The target is dihydroorotase from Flavobacteriaceae; the sequence may be one domain of it. The binder is an antibody Fv, a VH paired with a VL, and residues are numbered sequentially along each chain.

Target: MIKYLIIFLFSVSFLNAQTYTSETSVEVRVGDLFEIGKPKAKAYKHIDFPKANFIIKKGGIANYKNTEGELVVVTAIKEKKNGVTQVYIRRNDGGRFFGSHTVVKADVNQALSAGELRVL
Starting binder: VH: EVQLVQSGAEVKKPGASVKVSCKASGFTFTDAMFHWVRQRPGQGLEWIGWILAENGNTMFDPKFQGKARITVDASISTAYLELSRLRSDDTAVYYCSRNQGDYWGQGTLVTVSS VL: AVVMTQTPLSLPVTLGQPASISCKSSQSLQTSYGKNLLNWFQQRPGQSPKRLIYLASKRASGVPDRFSGSGSGTDFTLKISRVEAEDLGVYYCWQDIRPPLTFGQGTKLEIK

Co-folded model of the target and the binder:
């Protein structure tokens, strides 16, 4: 696993002006671990969690807040037609999201930029 | 109840190959990650690699890259370790384990001698 | 690779007395949310390893409460409050934060 690449800049006022720079990227590989973070809005935008009705239909509990801090592992990587890198993630402990769903998708770089996924 | 049952002991000559199986029961096979771990006589545990049962993707310790191959057959809920070009120092017990080591197989002794 | 160093490698004990085993890693095993990806396994003579502790301090199901794990970052400890005969064997720490997923060398717990 790589660390951050932090390309300069900002020595000036740096960090607080860009808590996360668009120049920071993480090369992702199958087997990489991430932690689910906090969404900036009410809901996750870059992790494609199932909607509550599908969770409940599978006997799960739709508590999205409880995913925060969960360790996840990348099981597959797919490039979308628009150039976005999509990952398939599952819980590292072998459990299911919400008790119902084994795998979810995420736009990994967007999720990292938004703090919805975090590097360890 | 979760069980991992491995294939029986093997005796091989240098240069041969061996394929060890790990049959899983008591859980949804494709939900799991499986590890293979080596223990040489009188030695500690060495991680070989893991496999994601969902899609067959693997990762290896560099010292086993090209030596070990890990596969799954979800139709029979079985993970496999194949070792090629065996040498006498490949003599060891080989274990499979699930996820973060919550369950382990009983181990398979592979003896390589001329 | 993350190097895992256990001390001592051999630990003679008297039944009923406490035992303590150290595991140190060459890199932090702590995540940004403060989880420590460190596991402890017990291997009794002639048996497969069994997980005792995960996430540095959580006991696995069915593990007696005389076993406890502690530590963070790079320094971890497994403690047995009162050693019983069934506790004899070899104990391993294992990190699962970065491949290759490395074990410590093992600590052999044996009766004086």
């Amino acid at each position: 696993m790589i660390k951050y690449l932090i390309i300069f800049l900002f020595s000036v006022s740096f960090l607080n002006a860009q808590t996360y720079t668009s120049e920071t990227s993480v090369e992702v590989r199958v087997g990489d671990l991430f932690e689910i973070g906090k969404p900036k809005a009410k809901a996750y935008k870059h992790i494609d969690f199932p909607k509550a009705n599908f969770i409940i239909k599978k006997g799960g509990i739709a508590n999205y807040k409880n995913t925060e801090g969960e360790l996840v592992v990348v099981t597959a990587i797919k490039e979308k037609k628009n150039g976005v890198t999509q990952v398939y993630i599952r819980r590292n402990d072998g459990g299911r999201f919400f008790g119902s769903h084994t795998v979810v998708k995420a736009d990994v770089n967007q999720a990292l930029s938004a703090g919805e996924l975090r590097v360890l | 109840e979760v069980q991992l049952v491995q294939s029986g002991a093997e005796v091989k000559k240098p240069g041969a190959s061996v394929k060890v199986s790990c049959k899983a029961s008591g859980f949804t096979f494709t939900d799991a990650m499986f590890h293979w771990v080596r223990q040489r006589p009188g030695q500690g545990l060495e991680w070989i690699g893991w496999i994601l049962a969902e899609n067959g993707n693997t990762m290896f310790d560099p010292k086993f890259q090209g030596k070990a191959r890990i596969t799954v057959d979800a139709s029979i809920s079985t993970a496999y370790l194949e070792l090629s070009r065996l040498r006498s120092d490949d003599t060891a017990v080989y274990y499979c384990s699930r996820n973060q080591g919550d369950y382990w197989g009983q181990g398979t002794l592979v003896t390589v001698s001329s | 690779a993350v190097v895992m160093t256990q001390t001592p490698l051999s630990l003679p004990v008297t039944l009923g007395q406490p035992a303590s085993i150290s595991c140190k890693s060459s890199q932090s095993l702590q995540t940004s949310y403060g989880k420590n990806l460190l596991n402890w396994f017990q291997q009794r003579p002639g048996q497969s390893p069994k997980r005792l502790i995960y996430l540095a301090s959580k006991r696995a199901s069915g593990v007696p409460d005389r076993f406890s794990g502690s530590g963070s970052g790079t320094d971890f400890t497994l403690k047995i409050s009162r050693v019983e005969a069934e506790d004899l064997g070899v104990y391993y720490c294992w990190q699962d934060i970065r491949p290759p997923l490395t074990f410590g060398q093992g600590t052999k717990l044996e009766i004086k």

Structures and effects alike are computed, judged from a structure prediction model's view of the interface, and no experiment has confirmed any of them.

The first design makes two replacements: leucine 52 to phenylalanine in the second CDR of VH, and isoleucine 97 to leucine in the third CDR of VL. Leu52 rests on the target's Thr75, and Ile97 on its Leu120. The predicted interface is likely far better than that of the starting binder. Phe52 now reaches the target's Val30, Val73, Thr75 and Arg90, while Leu97 keeps Leu120. A larger, aromatic side chain probably covers more of this largely nonpolar patch, though the pair was tested together. Both replacements carry forward, and this becomes the working design.

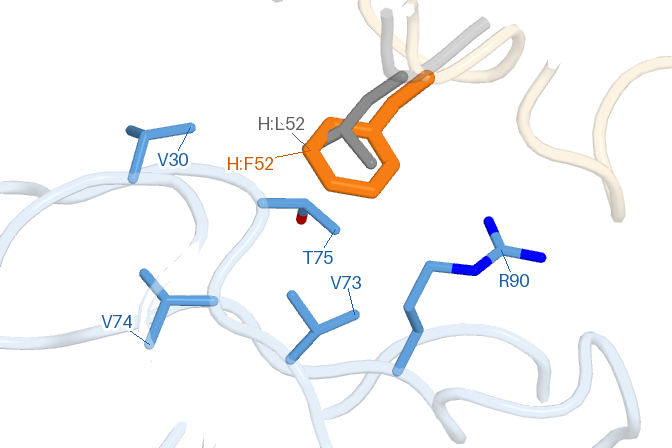
VH leucine 52 to phenylalanine, with the old side chain in gray, the new one in orange and the target's Val30, Val73, Val74, Thr75 and Arg90 in blue. The close-ups each come from a single predicted structure, whose polar contacts are dashed; the description keeps to bonds found in a majority of the models.

Next come asparagine 57 to aspartate in the second CDR of VH and leucine 37 to tyrosine in the first CDR of VL. Asn57 hydrogen-bonds through its side chain to the backbone of the target's Thr75, and Leu37 sits against its Leu71. Together the replacements seem to diminish predicted affinity greatly. The model no longer settles on a binding position, so there are no new contacts to read. One possible reason is that a charged side chain cannot stand in for the neutral amide at 57, but Tyr37 may share the blame. The working design stays as it was.

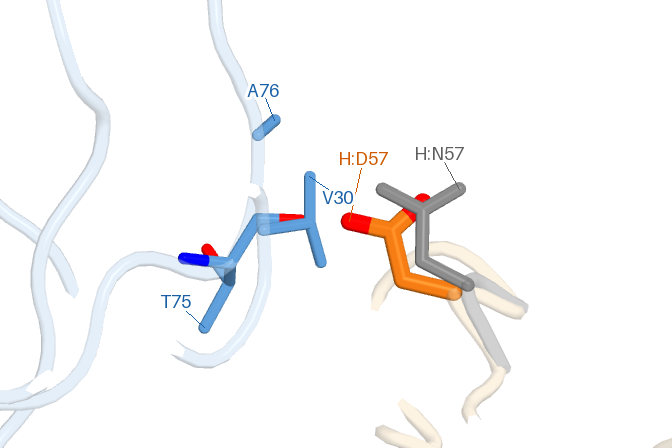
VH asparagine 57 to aspartate, laid onto the earlier design's pose, with the target's Val30, Thr75 and Ala76.

The following design changes aspartate 31 to histidine in the first CDR of VH and leucine 97 to arginine in VL. Asp31 is busy: its backbone hydrogen-bonds to the target's Arg90, and its side chain forms a salt bridge with Arg96 and a hydrogen bond to Thr102. Leu97 still rests on Leu120. The pair probably impairs binding, by prediction. The binder shifts to a different pose, where His31 touches Thr75 and Arg90 and Arg97 pairs with the target's Glu27. Losing a negative charge that faces arginines is a likely cost. Neither replacement is kept.

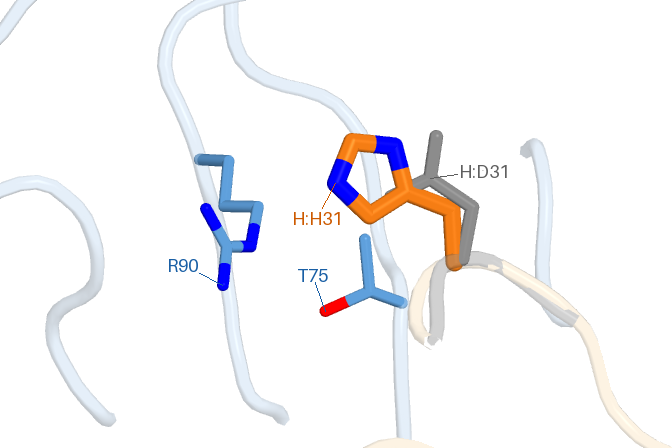
VH aspartate 31 to histidine, with the old binder laid onto the new pose and the target's Thr75 and Arg90.

Position 31 of VH changes again, this time aspartate 31 to methionine, alongside arginine 98 to tryptophan in the third CDR of VL. Asp31 has the contacts just described; Arg98 has no steady contact with the target. With these replacements, the binder is predicted to bind the target far less tightly. No dependable placement emerges, so the contacts cannot explain the drop. Methionine carries no charge to offer the target's arginines, which may contribute. The working design is unchanged.

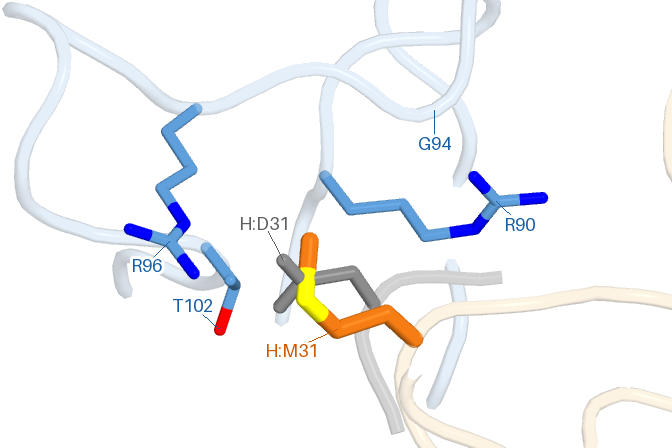
VH aspartate 31 to methionine, with the target's Arg90, Gly94, Arg96 and Thr102.

Now aspartate 31 becomes asparagine in VH, and tyrosine 33 becomes phenylalanine in the first CDR of VL. Tyr33 lies against the target's Glu35, Glu68, Gly69 and Arg118, with a backbone hydrogen bond to Glu35 and a side-chain one to Glu68. The predicted interface is likely far worse than that of the working design. Asn31 keeps its hydrogen bonds to Arg90 and Thr102 but loses the salt bridge with Arg96. Phe33 keeps its ring against the target but loses Glu68. The missing charge and the missing hydroxyl are both plausible causes, and this design cannot separate them. It is set aside.

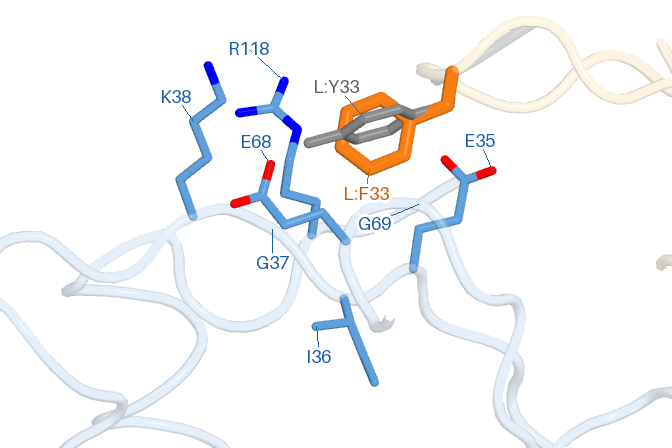
VL tyrosine 33 to phenylalanine, with the target's Glu35, Ile36, Gly37, Lys38, Glu68, Gly69 and Arg118.

Glutamine 100 to glutamate, in the third CDR of VH, is paired with proline 99 to methionine in the third CDR of VL. Gln100 lies against the target's Asn92 and hydrogen-bonds to its backbone; Pro99 makes no steady contact. The two replacements seem to diminish predicted affinity by a large margin. The model finds no reliable pose, leaving no contacts to compare. The loss of a neutral amide at 100 may matter, but that is only an inference. The working design remains in place.

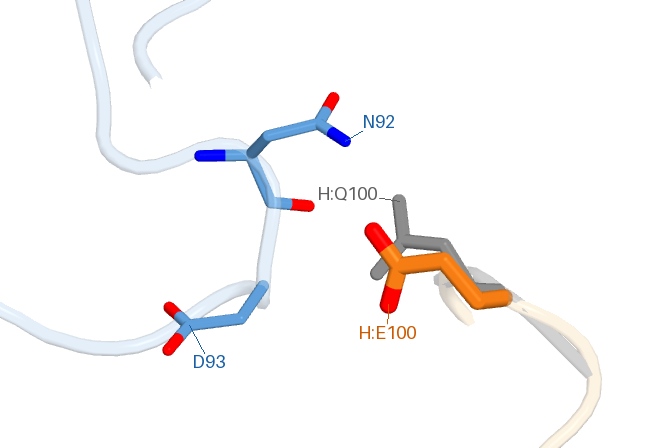
VH glutamine 100 to glutamate, laid onto the earlier design's pose, with the target's Asn92 and Asp93.

Another design repeats aspartate 31 to asparagine in VH and adds tyrosine 33 to tryptophan in VL. The old residues hold the same contacts as before: Asp31 with the target's Arg90, Arg96 and Thr102, and Tyr33 with Glu35, Glu68, Gly69 and Arg118. The combination probably impairs binding badly, according to the model. Asn31 again lacks the salt bridge with Arg96. Trp33 touches Glu35, Gly37 and Arg118 but not Glu68. A bigger ring apparently does not make up for the lost tyrosine hydroxyl and aspartate charge. Nothing is carried forward.

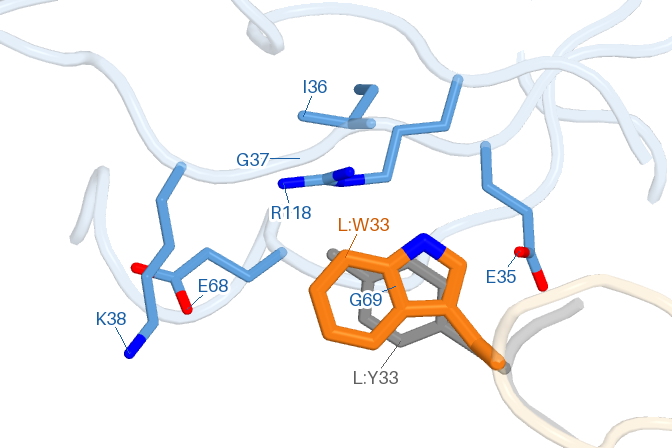
VL tyrosine 33 to tryptophan, with the target's Glu35, Ile36, Gly37, Lys38, Glu68, Gly69 and Arg118.

Two VH replacements follow: asparagine 55 to glutamine in the second CDR and glutamine 100 to arginine in the third. Asn55 hydrogen-bonds to the backbone of the target's Thr75, and Gln100 to that of Asn92. With both in place, the binder is expected to bind the target far less tightly. The model cannot place this binder with confidence, so the cause stays open. Gln55 is longer than asparagine and Arg100 is both larger and charged; either could disturb a close fit. The working design is kept.

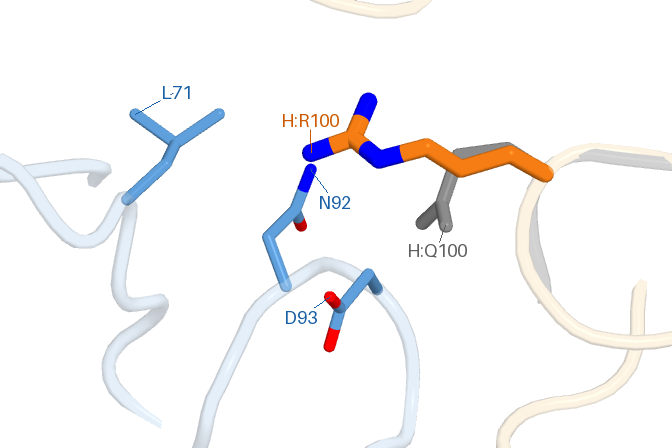
VH glutamine 100 to arginine, laid onto the earlier design's pose, with the target's Leu71, Asn92 and Asp93.

Asparagine 57 to serine is tried with glutamine 100 to histidine, both in VH. The old side chains hydrogen-bond to the target's backbone, Asn57 at Thr75 and Gln100 at Asn92. The predicted interface is likely worse than that of the working design. Yet Ser57 keeps its hydrogen bond, and His100 keeps its own and adds one to the side chain of Asn92. The listed contacts therefore do not explain the drop. The working design stands.

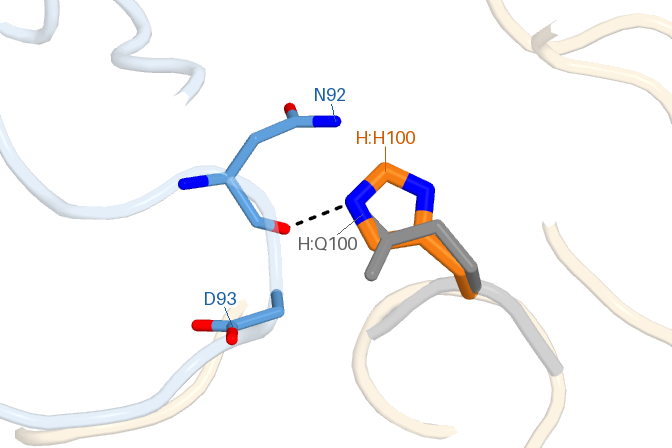
VH glutamine 100 to histidine, with the target's Asn92 and Asp93.

Here glutamine 100 becomes alanine in VH and tyrosine 33 becomes arginine in VL. Gln100 holds the target's Asn92, while Tyr33 combines ring contacts around Glu35 with a hydrogen bond to Glu68. This pair seems to diminish predicted affinity greatly. No trustworthy pose results. Alanine cannot hydrogen-bond through its side chain, and arginine lacks an aromatic ring, so both changes may hurt. Neither is adopted.

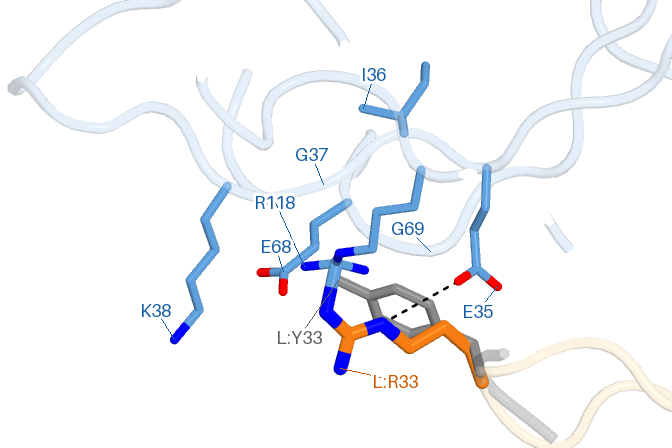
VL tyrosine 33 to arginine, with the target's Glu35, Ile36, Gly37, Lys38, Glu68, Gly69 and Arg118.

Two neighbors in the first CDR of VL change together: serine 32 to tryptophan and tyrosine 33 to lysine. Ser32 hydrogen-bonds to the target's Glu35 and to the backbone of Val119; Tyr33 has the contacts already described. The pair probably impairs binding severely, by prediction. Trp32 lies against Arg118, and Lys33 forms a salt bridge with Glu68, but Leu97 of VL loses Leu120. The salt bridge apparently does not replace what the tyrosine ring provides, though Trp32 is not cleared by this result. The working design does not change.

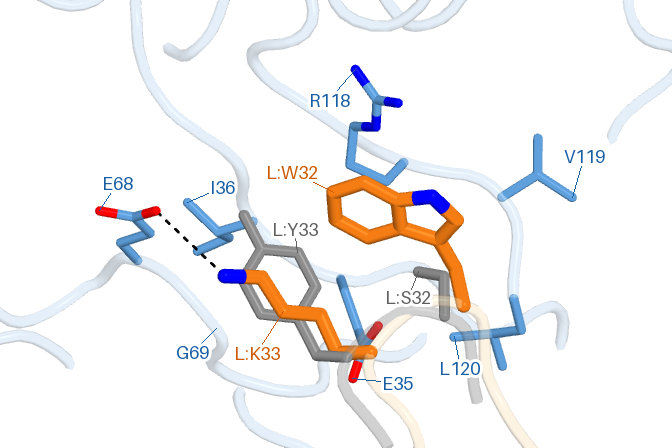
VL serine 32 to tryptophan and tyrosine 33 to lysine, with the target's Glu35, Ile36, Glu68, Gly69, Arg118, Val119 and Leu120.

Serine 32 to tryptophan returns in VL, now with threonine 30 to tyrosine in the first CDR of VH. Thr30 only grazes the target's Arg90 and Thr102, and Ser32 has the hydrogen bonds named above. With these replacements, the binder is predicted to bind the target more tightly. Tyr30 settles against Thr102, while Trp32 covers Met1 and Arg118 and keeps a backbone hydrogen bond to Glu35. Larger aromatic side chains probably bury more surface here, though neither replacement can claim the gain alone. Both carry forward into a new working design.

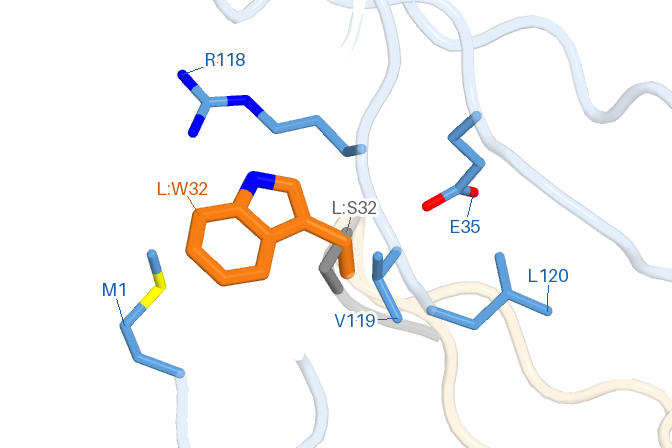
VL serine 32 to tryptophan, with the target's Met1, Glu35, Arg118, Val119 and Leu120.

In the second CDR of VH, tryptophan 50 becomes glutamine and asparagine 57 becomes tyrosine. Trp50 covers the target's Gly31, and Asn57 hydrogen-bonds to the backbone of Thr75. The predicted interface is likely far worse than that of the working design. Gln50 makes no steady contact, and Tyr57 touches Val30 and Ala76 without the hydrogen bond. Losing an aromatic surface at 50 and a polar contact at 57 could each contribute. The working design is retained.

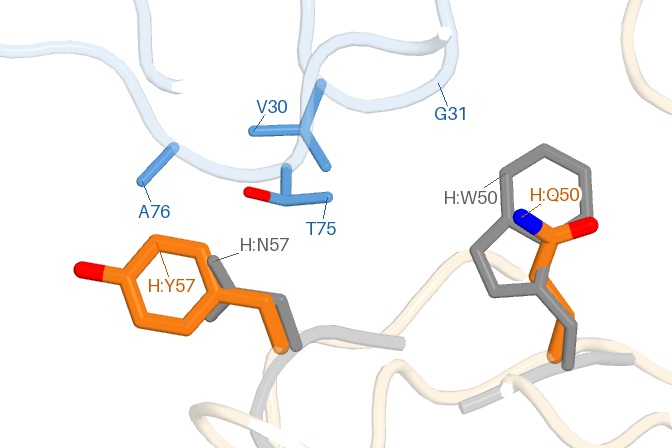
VH tryptophan 50 to glutamine and asparagine 57 to tyrosine, with the target's Val30, Gly31, Thr75 and Ala76.

Threonine 31 to leucine, in the first CDR of VL, comes with aspartate 96 to glutamate in the third. Thr31 hydrogen-bonds to the target's Glu35 and also touches Leu120; Asp96 makes only glancing contact with Leu33 and Asn92. Together they seem to diminish predicted affinity. Glu96 gains a hydrogen bond to Asn92, but Leu31 keeps only its contact with Glu35. A nonpolar side chain cannot hydrogen-bond to that charged residue, which is a likely part of the loss. Neither replacement is kept.

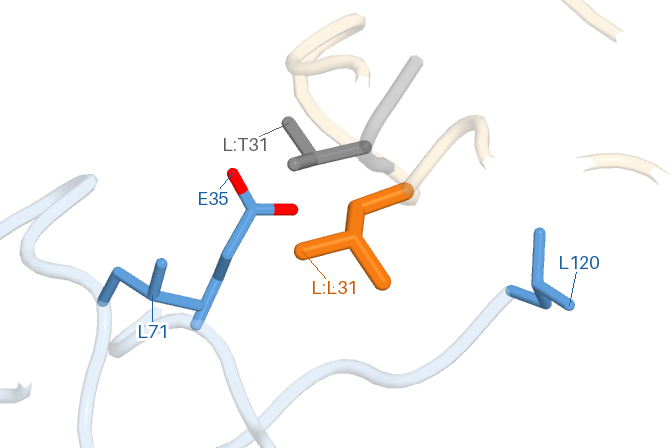
VL threonine 31 to leucine, with the target's Glu35, Leu71 and Leu120.

Tryptophan 32 to serine and tyrosine 33 to arginine are made together in VL. Trp32 covers the target's Met1 and Arg118, and Tyr33 lies against Glu35, Gly37, Glu68 and Gly69 with its hydrogen bond to Glu68. The pair probably impairs binding strongly, by the model's estimate. Ser32 barely meets the target. Arg33 forms a salt bridge with Glu35 but sits near Arg118, where like charges may repel. The working design is left intact.

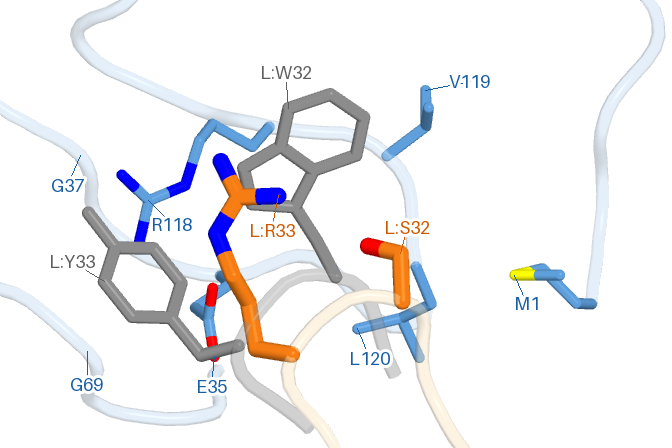
VL tryptophan 32 to serine and tyrosine 33 to arginine, with the target's Met1, Glu35, Gly37, Gly69, Arg118, Val119 and Leu120.

The best design overall is therefore the one carrying Tyr30 and Phe52 in VH and Trp32 and Leu97 in VL, and its predicted interface is far better than the starting binder's.

Best binder: VH: EVQLVQSGAEVKKPGASVKVSCKASGFTFYDAMFHWVRQRPGQGLEWIGWIFAENGNTMFDPKFQGKARITVDASISTAYLELSRLRSDDTAVYYCSRNQGDYWGQGTLVTVSS VL: AVVMTQTPLSLPVTLGQPASISCKSSQSLQTWYGKNLLNWFQQRPGQSPKRLIYLASKRASGVPDRFSGSGSGTDFTLKISRVEAEDLGVYYCWQDLRPPLTFGQGTKLEIK

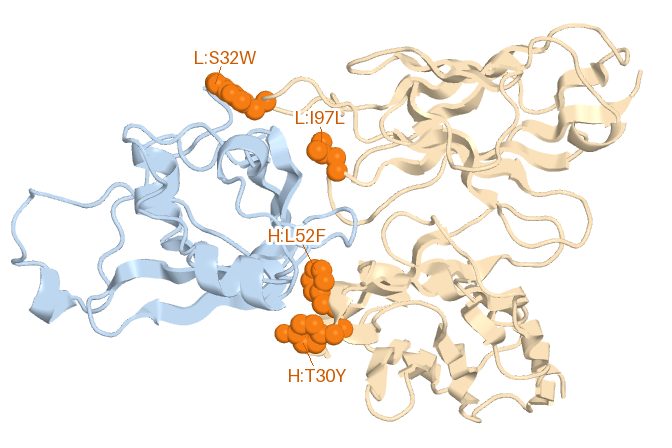
The whole final complex, with the target in pale blue, the binder in pale orange and the side chains that differ from the start as orange spheres.

What the predictions favor for this target is a mix of broad aromatic cover and precisely placed polar groups. In VH, position 52 favors a large aromatic side chain over the target's Val30, Val73 and Thr75, and Trp50 looks worth keeping. Position 31 favors aspartate, whose charge suits Arg96; asparagine, histidine and methionine all came with losses. Positions 55, 57 and 100 favor the neutral amides already there, although serine at 57 and histidine at 100 kept their hydrogen bonds and still lost ground together.

In VL, position 33 favors tyrosine, with both ring and hydroxyl: phenylalanine, tryptophan, lysine and arginine each appeared in much weaker designs. Position 32 accepts tryptophan when Tyr33 is intact, and position 31 favors a small polar side chain near Glu35. Leucine suits position 97 beside Leu120. The things to avoid are losing the negative charge near the target's arginines, putting a positive charge at VL 33, and giving up polar contacts for bulk alone. Since every design changed two residues at once, each of these lessons is a lead to test singly, not a settled rule.